Designing an antibody against a nucleotidyl transferase domain

A surface that mixes exposed hydrocarbon with charged and polar groups sets an antibody two tasks. It has to cover the greasy side chains closely, and it has to offer new partners to any polar groups that it cuts off from water. Our target, a polymerase nucleotidyl transferase domain-containing protein, presents such a site, with leucines and isoleucines lying near acids, amides and open stretches of backbone.

The target sequence is: MTKIEKIKTRLREQVSYLKKQYHIKTLGIFGSYVRGEETPNSDLDILVEFESEYHFGLLTFCRLENYLSDLLGVQVDLVMKDSLKPKIGEQILSEVIYL

The starting antibody Fv is: VH: QVQLQQSGAELAKPGASVNLSCKASGYTFTDYDIHWVKQRPGQGLEWIGYIDPYNGDKSYNQQFKDKATLTADKSSSTAYMQLSRLTYEDSSVYYCARFDYYRSPFYKPSVVWGTGTTVTVSS VL: DVLMTQIPLSLPVSLGDQASISCRSSQNLSGEYSNTYLEWYLQKPGQSPKLLIYKVSKRASGVPDRFSGSGSGTDFTLKISRVEAEDLGVYYCFQLQYLPPTFGSGTKLEIK

Backbone model:
Amino acid sequence: MTKIEKIKTRLREQVSYLKKQYHIKTLGIFGSYVRGEETPNSDLDILVEFESEYHFGLLTFCRLENYLSDLLGVQVDLVMKDSLKPKIGEQILSEVIYL
Amino acid sequence: QVQLQQSGAELAKPGASVNLSCKASGYTFTDYDIHWVKQRPGQGLEWIGYIDPYNGDKSYNQQFKDKATLTADKSSSTAYMQLSRLTYEDSSVYYCARFDYYRSPFYKPSVVWGTGTTVTVSS
Amino acid sequence: DVLMTQIPLSLPVSLGDQASISCRSSQNLSGEYSNTYLEWYLQKPGQSPKLLIYKVSKRASGVPDRFSGSGSGTDFTLKISRVEAEDLGVYYCFQLQYLPPTFGSGTKLEIK
Repeated sequence: MTKIEKIKTRLREQVSYLKKQYHIKTLGIFGSYVRGEETPNSDLDILVEFESEYHFGLLTFCRLENYLSDLLGVQVDLVMKDSLKPKIGEQILSEVIYL
Repeated sequence: QVQLQQSGAELAKPGASVNLSCKASGYTFTDYDIHWVKQRPGQGLEWIGYIDPYNGDKSYNQQFKDKATLTADKSSSTAYMQLSRLTYEDSSVYYCARFDYYRSPFYKPSVVWGTGTTVTVSS
Repeated sequence: DVLMTQIPLSLPVSLGDQASISCRSSQNLSGEYSNTYLEWYLQKPGQSPKLLIYKVSKRASGVPDRFSGSGSGTDFTLKISRVEAEDLGVYYCFQLQYLPPTFGSGTKLEIK
């Protein structure tokens, strides 16, 4: 089982908890792991969108990023979907794998 | 450019209350938390709390939960901190700050600090 | 609360010297995979603080490469390879790993 397949499996096991605990609407992975370009030192890029009535604060964001890093055994770069710039956003949205 | 303009110096008596303002410009006010920090003369910095201007969610350092009340007005792009039951220990410079990092790894973060408001409590 | 202790409290230097400032936390801020949210700020006299270093070792925008941060666990260091007059002021470490976020006691960098 590839590293990306293990990561997807771990996240899927936690999706209900994550959505409930952190009010997450959508959760996806993107970047080098999805493109098959990762190195042993690559960070895992995770795209998150929160429920429309919920606004995610800075401090909770930091804790969620580190919770995911510990869960997945890789340093996670958490990205809010609504913070994407147009050019970078098009690339990310074209490759993202939603869970 | 992003700016946080704070209200002018406050002189108050013990037992009174003051309301400090922090007017944001150059960005979408509701996109970022506003944090508040206390600095006593010649001493370090203490984190007071933050408010999310989008929905009014807030969190306080336990030391300040009975001292400070944080609010935000979306229509004026202004965050407020009320300090109540003032004592001489409340004499300080108070900053607001906007943190612009950890939303996207594609930017280096920045922190914009307000201009500071000096509060002097004396009889 | 996480107590952040800085050493020294005052650091007299000559221009061009290397300076080293230590910050120690009362709790471990590092994990095997997690980010360590440890920052360094400079506050010049009469000014608001300015972010220098975030996540232990990353320089903020516009910060010259003579500033470097390092450390893990409970021990963190800010180094200035060649002190310039514009570097004088009070340096604070700051953790936002745990609530409440807390600042260090401050280190004043000043001319001998």

Residues are numbered sequentially along each chain, without a standard antibody scheme. In the starting model, the heavy-chain CDR-H3 loop reaches from target Leu58 across to Val79, Met80, Ile88 and Ile92. Both antibody chains surround target Leu59, while the light-chain CDR-L1 loop meets the polar patch around target Glu65 and Asn66.

Each mutant is compared with the parent sequence, meaning the highest-scoring design at that point. All structures and outcomes described here come from computation, and none has been checked at the bench.

Mutant 1. Light-chain Pro101→Tyr scores below the parent sequence. The proline sits in CDR-L3 and rests against target Leu59. The model cannot place the tyrosine reliably, so there are no new contacts to interpret. A large aromatic ring may fit poorly here, or the loop may depend on proline's constrained backbone. Proline stays.

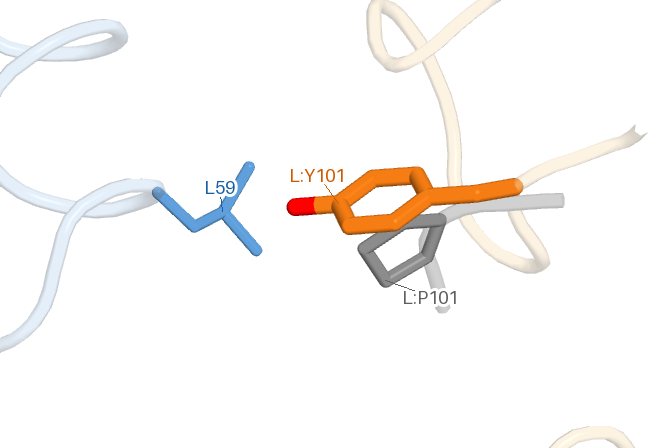
Light-chain Pro101→Tyr is shown beside target Leu59, with the old side chain in gray, the new one in orange and the target in blue. Throughout, dashed lines are the polar contacts of just the one model drawn; the text goes by what most predictions agree on, which may be fewer bonds.

Mutant 2. Light-chain Asn35→Leu is predicted to bind far more weakly. This CDR-L1 asparagine hydrogen-bonds to target Glu65, Asn66 and Gln75. Leucine is similar in size, but its side chain can neither donate nor accept a hydrogen bond. Its modelled position is uncertain, though a likely cost is leaving those polar groups without a partner. The substitution is dropped.

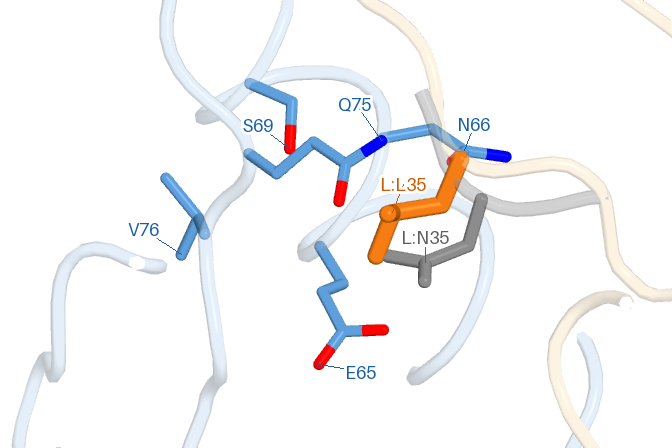
Light-chain Asn35→Leu is shown with target Glu65, Asn66, Ser69, Gln75 and Val76.

Mutant 3. Heavy-chain Phe106→Tyr is expected to enhance affinity. Either ring at this CDR-H3 position lies against target Ile88 and Ile92, so the contacts alone do not explain the gain. One possibility is that tyrosine preserves the hydrophobic fit while its hydroxyl makes an exposed ring edge more comfortable in water. Tyr106 joins the parent sequence.

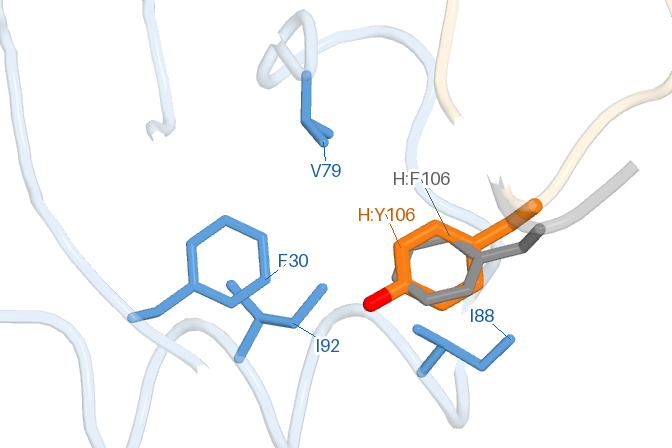
Heavy-chain Phe106→Tyr appears among target Phe30, Val79, Ile88 and Ile92.

Mutant 4. Light-chain Tyr33→Leu is computed to be strongly unfavorable. The CDR-L1 tyrosine spreads across target Ser69, Gly73 and Val74, whereas leucine reaches only Gly73. The backbone hydrogen bond between heavy-chain Arg103 and target Met80 also disappears. A broad, flat ring probably covers the surface around a glycine better than a shorter, branched side chain can. Tyrosine is retained.

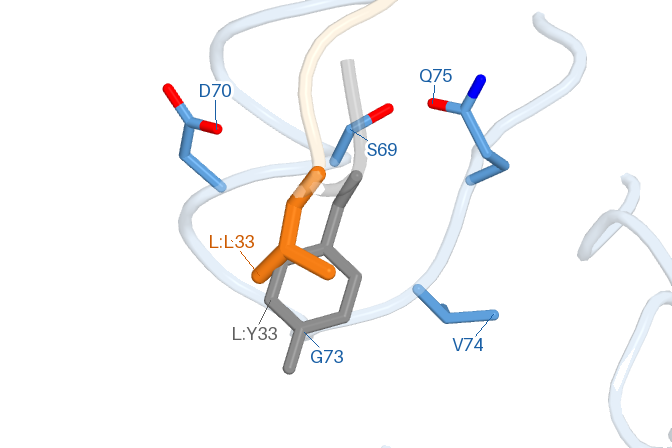
Light-chain Tyr33→Leu is drawn with target Ser69, Asp70, Gly73, Val74 and Gln75.

Mutant 5. Heavy-chain Pro105→Lys is predicted to strengthen binding. Proline at this CDR-H3 position touches target Asp77 and Val79. Lysine stays against Asp77, adds a hydrogen bond to it from its backbone, and forms a salt bridge with target Asp45. The acidic patch plausibly welcomes two things that proline lacks, a positive charge and a backbone NH. Elsewhere, heavy-chain Tyr101 gains contact with target Phe56, while heavy-chain Asp33 loses its hydrogen bond to the backbone of target Leu58. Lys105 is carried forward.

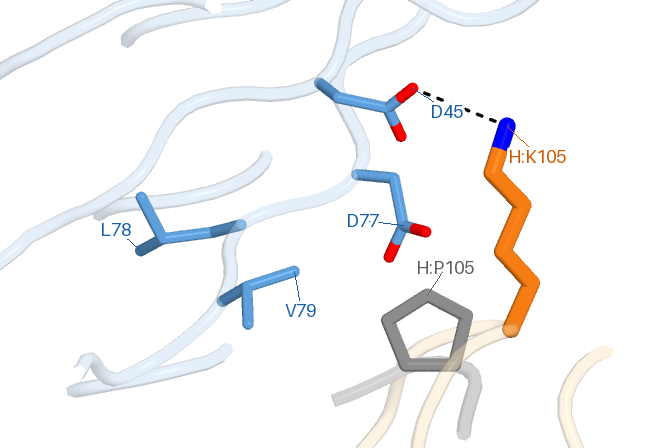
Heavy-chain Pro105→Lys is shown near target Asp45, Asp77, Leu78 and Val79.

Mutant 6. Light-chain Pro101→Ala scores far below the parent sequence. The proline now only grazes target Leu59, and alanine makes no lasting contact, a difference that seems too small for the penalty. Other contacts shift as well: the heavy chain gains some and loses another, and light-chain Asn35 loses a hydrogen bond to target Asn66 and its contact with Gln75. Since both a larger and a smaller replacement score lower, proline may be holding CDR-L3 in a shape that supports the wider interface. It remains in place.

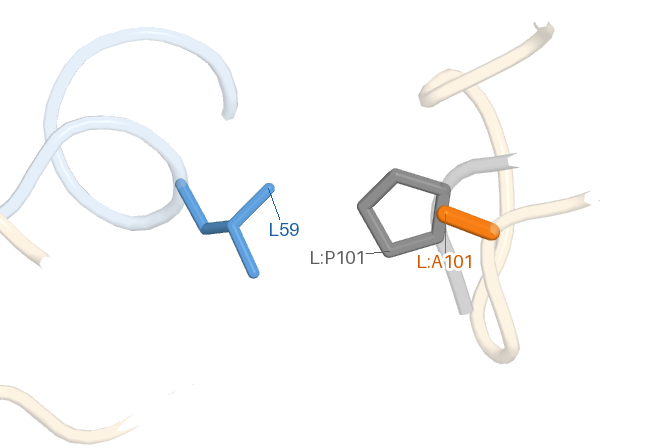
Light-chain Pro101→Ala appears next to target Leu59.

Mutant 7. With heavy-chain Tyr101→Asn, the antibody is predicted to bind more tightly. The CDR-H3 tyrosine leans on target Phe56, Leu58 and Met80. Asparagine instead sits against target Gly57, and its backbone hydrogen-bonds to the backbone of Leu58. The smaller residue may let the two main chains approach, gaining a bond that is worth more than the ring's packing. Asn101 is adopted.

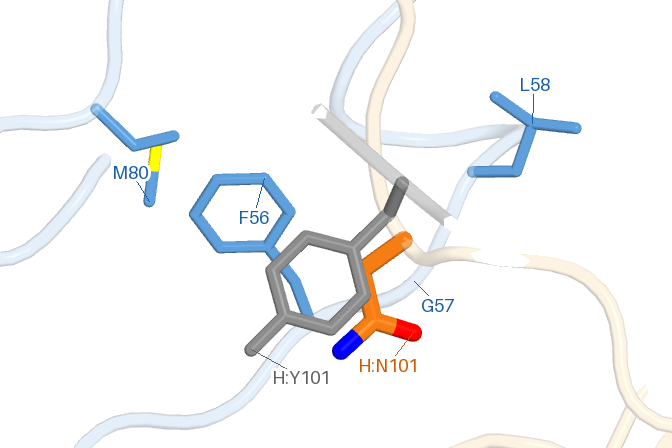
Heavy-chain Tyr101→Asn is drawn with target Phe56, Gly57, Leu58 and Met80.

Mutant 8. Light-chain Leu96→Trp is expected to reduce affinity. This CDR-L3 leucine contacts target Leu58 and Leu59, and tryptophan keeps both while extending to Cys62. Its neighbors rearrange around target Leu59, however: light-chain Leu99 gains contact, while heavy-chain Trp47 and light-chain Pro101 lose it. The bulky indole may disturb a cluster that is already well filled. Leucine is kept.

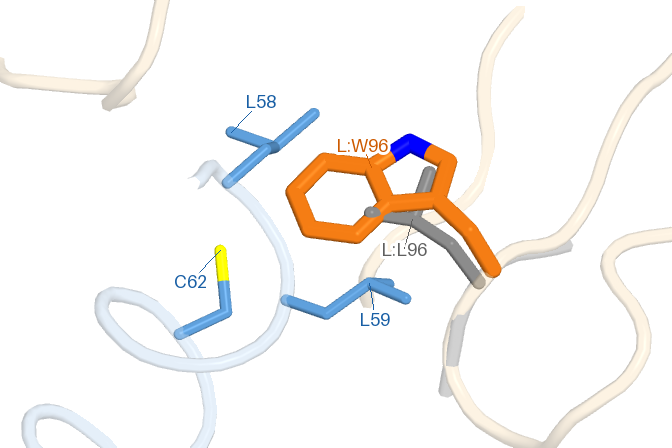
Light-chain Leu96→Trp is shown with target Leu58, Leu59 and Cys62.

Mutant 9. Heavy-chain Asn101→Phe/Lys105→Ile is predicted to weaken binding greatly. Phenylalanine touches target Phe56, Gly57, Leu58 and Met80 but lacks asparagine's backbone bond to Leu58. Isoleucine remains against target Asp77, without the hydrogen bond to it or the salt bridge to Asp45. Hydrophobic contact appears to be a poor exchange for these polar interactions, although the penalty cannot be divided between the two substitutions. Neither is kept.

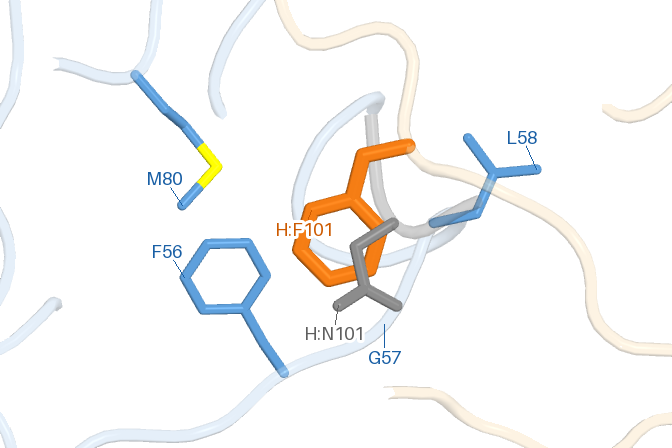
Heavy-chain Asn101→Phe appears with target Phe56, Gly57, Leu58 and Met80.

Mutant 10. Heavy-chain Tyr54→Phe scores about level with the parent sequence. The CDR-H2 tyrosine rests on target His55, while phenylalanine rests on Glu53 in the same target loop. The hydroxyl seems to matter little, with one contact standing in for the other. The parent sequence keeps tyrosine.

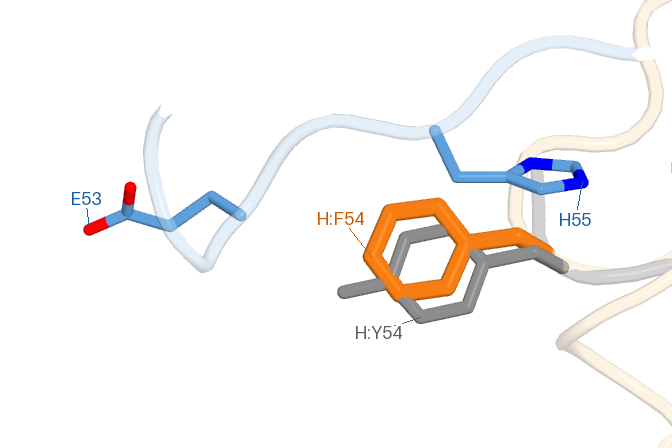
Heavy-chain Tyr54→Phe is drawn beside target Glu53 and His55.

Mutant 11. Heavy-chain Tyr32→Phe is computed to be roughly neutral. Neither ring at this CDR-H1 position makes persistent contact with the target, which fits the outcome. Heavy-chain Asn101 picks up a hydrogen bond to the backbone of target Phe56, but without a clear benefit. The parent sequence is unchanged.

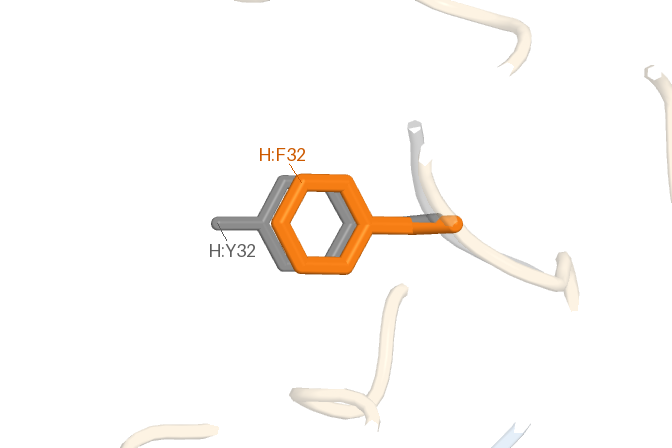
Heavy-chain Tyr32→Phe is shown with no target residue near enough to draw.

Mutant 12. Heavy-chain Tyr32→Phe/Pro109→Arg scores above the parent sequence. Neither original residue holds a contact with the target. Now Phe32 brushes target His55, and Arg109 in CDR-H3 lies against target Leu58, presumably using the hydrocarbon part of its long side chain. Heavy-chain Asn101 shifts from target Gly57 to Leu58 and Phe61 and again bonds to the Phe56 backbone, while heavy-chain Tyr102 leaves target Met80 and Ser83. Because Tyr32→Phe alone is neutral, Arg109 probably supplies the gain, either by itself or together with Phe32. Removing a proline may also let the loop settle differently. Both substitutions are carried forward.

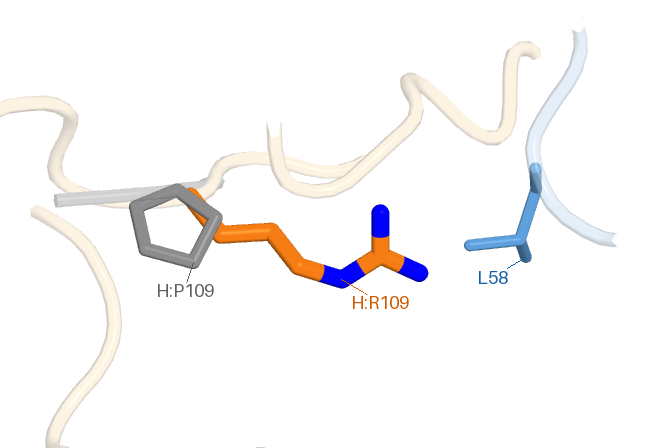
Heavy-chain Pro109→Arg appears beside target Leu58.

Mutant 13. Light-chain Asn35→Thr is predicted to bind more weakly. In the parent sequence, asparagine touches target Glu65 and Gln75 and hydrogen-bonds to Asn66 and the Val76 backbone. Threonine keeps a backbone bond to Asn66 and bonds to Glu65, but gives up the other links. Nearby, light-chain Tyr37 loses its hydrogen bonds to target Cys62 and Asn66. Taken with the leucine mutant, this suggests that the site needs the reach and geometry of the amide as well as its polarity. Asparagine stays.

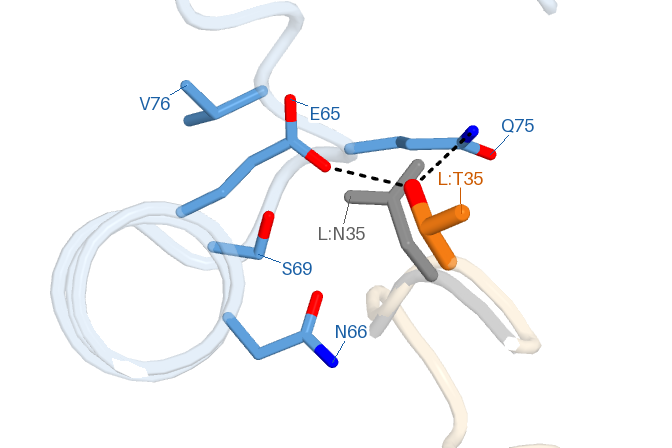
Light-chain Asn35→Thr is drawn with target Glu65, Asn66, Ser69, Gln75 and Val76.

Mutant 14. Heavy-chain Tyr102→Arg is expected to reduce affinity sharply. The CDR-H3 tyrosine covers target Leu58, Phe61 and Cys62, a hydrophobic face of one helix. Arginine leaves that face for target Ser83. Some contacts form elsewhere, but the losses include the backbone bond from heavy-chain Arg103 to target Met80 and the contact of heavy-chain Trp47 with target Leu59. The ring probably acts as an anchor that a flexible, charged side chain cannot replace. Tyrosine is retained.

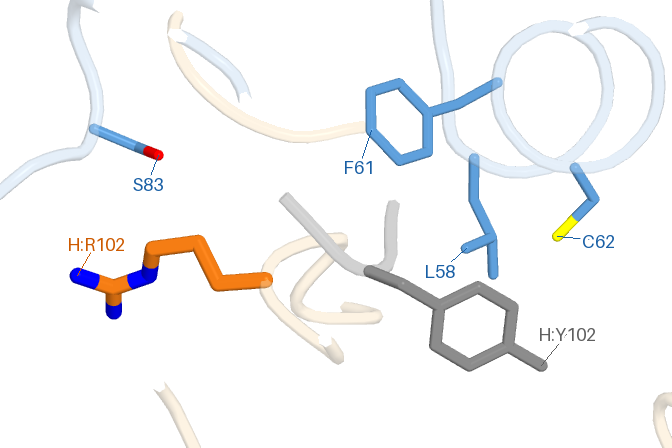
Heavy-chain Tyr102→Arg is shown among target Leu58, Phe61, Cys62 and Ser83.

Mutant 15. Heavy-chain Phe99→Met/Arg103→Met is computed to be unfavorable. Both positions are in CDR-H3. Met99 touches target Leu58, as phenylalanine does. Met103 also turns to Leu58, giving up arginine's contacts with target Met80 and Ser83 and the backbone bond to Met80. Heavy-chain Asn101 and Tyr102 both lose their packing against Leu58, so the methionines may be displacing useful neighbors. Neither substitution is tested alone, leaving the cause unresolved, and both are dropped.

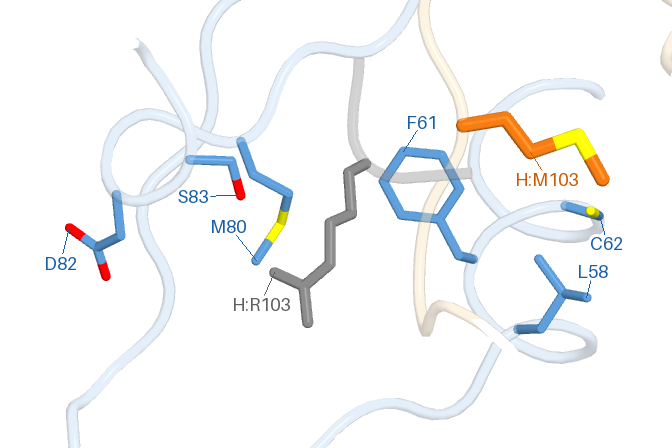
Heavy-chain Arg103→Met appears with target Leu58, Phe61, Cys62, Met80, Asp82 and Ser83.

The best design overall is mutant 12, which carries heavy-chain Tyr32→Phe/Tyr101→Asn/Pro105→Lys/Phe106→Tyr/Pro109→Arg and the original light chain. It scores far above the starting antibody, and its interface is modelled with confidence.

Its sequence is: VH: QVQLQQSGAELAKPGASVNLSCKASGYTFTDFDIHWVKQRPGQGLEWIGYIDPYNGDKSYNQQFKDKATLTADKSSSTAYMQLSRLTYEDSSVYYCARFDNYRSKYYKRSVVWGTGTTVTVSS VL: DVLMTQIPLSLPVSLGDQASISCRSSQNLSGEYSNTYLEWYLQKPGQSPKLLIYKVSKRASGVPDRFSGSGSGTDFTLKISRVEAEDLGVYYCFQLQYLPPTFGSGTKLEIK

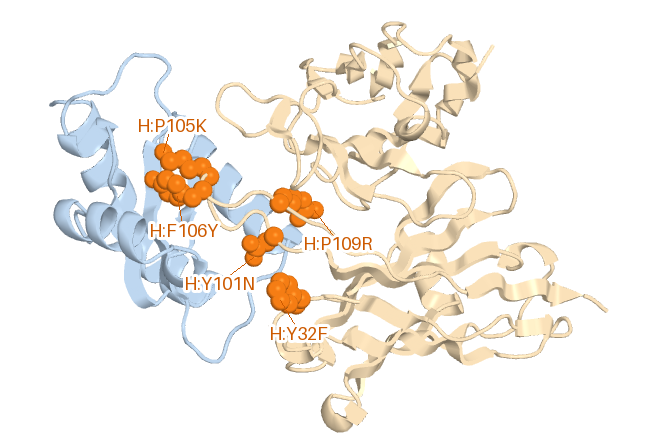
The whole final complex is shown with the target in pale blue, the antibody in pale orange and the side chains that differ from the start as orange spheres.

For this target, the predictions favor a CDR-H3 that combines aromatic packing with well-placed polar groups. Heavy-chain Tyr102 covers the helix face at target Leu58, Phe61 and Cys62, and heavy-chain Tyr106 covers target Ile88 and Ile92. A compact asparagine at heavy-chain position 101 bonds to the target backbone, and a lysine at 105 pairs with target Asp45. The favored loop also keeps the backbone bond from heavy-chain Arg103 to target Met80 and brings heavy-chain Arg109 against target Leu58.

On the light chain, the predictions favor a broad ring at position 33, an asparagine at 35 for the target's polar patch, a moderately sized leucine at 96 and a proline at 101. Heavy-chain positions 32 and 54 appear to accept either tyrosine or phenylalanine. The models argue against trading polar interactions for hydrophobic bulk, crowding the cluster around target Leu59, replacing the aromatic anchor at heavy-chain 102 with a charge, or assuming that a residue is dispensable because it makes little contact.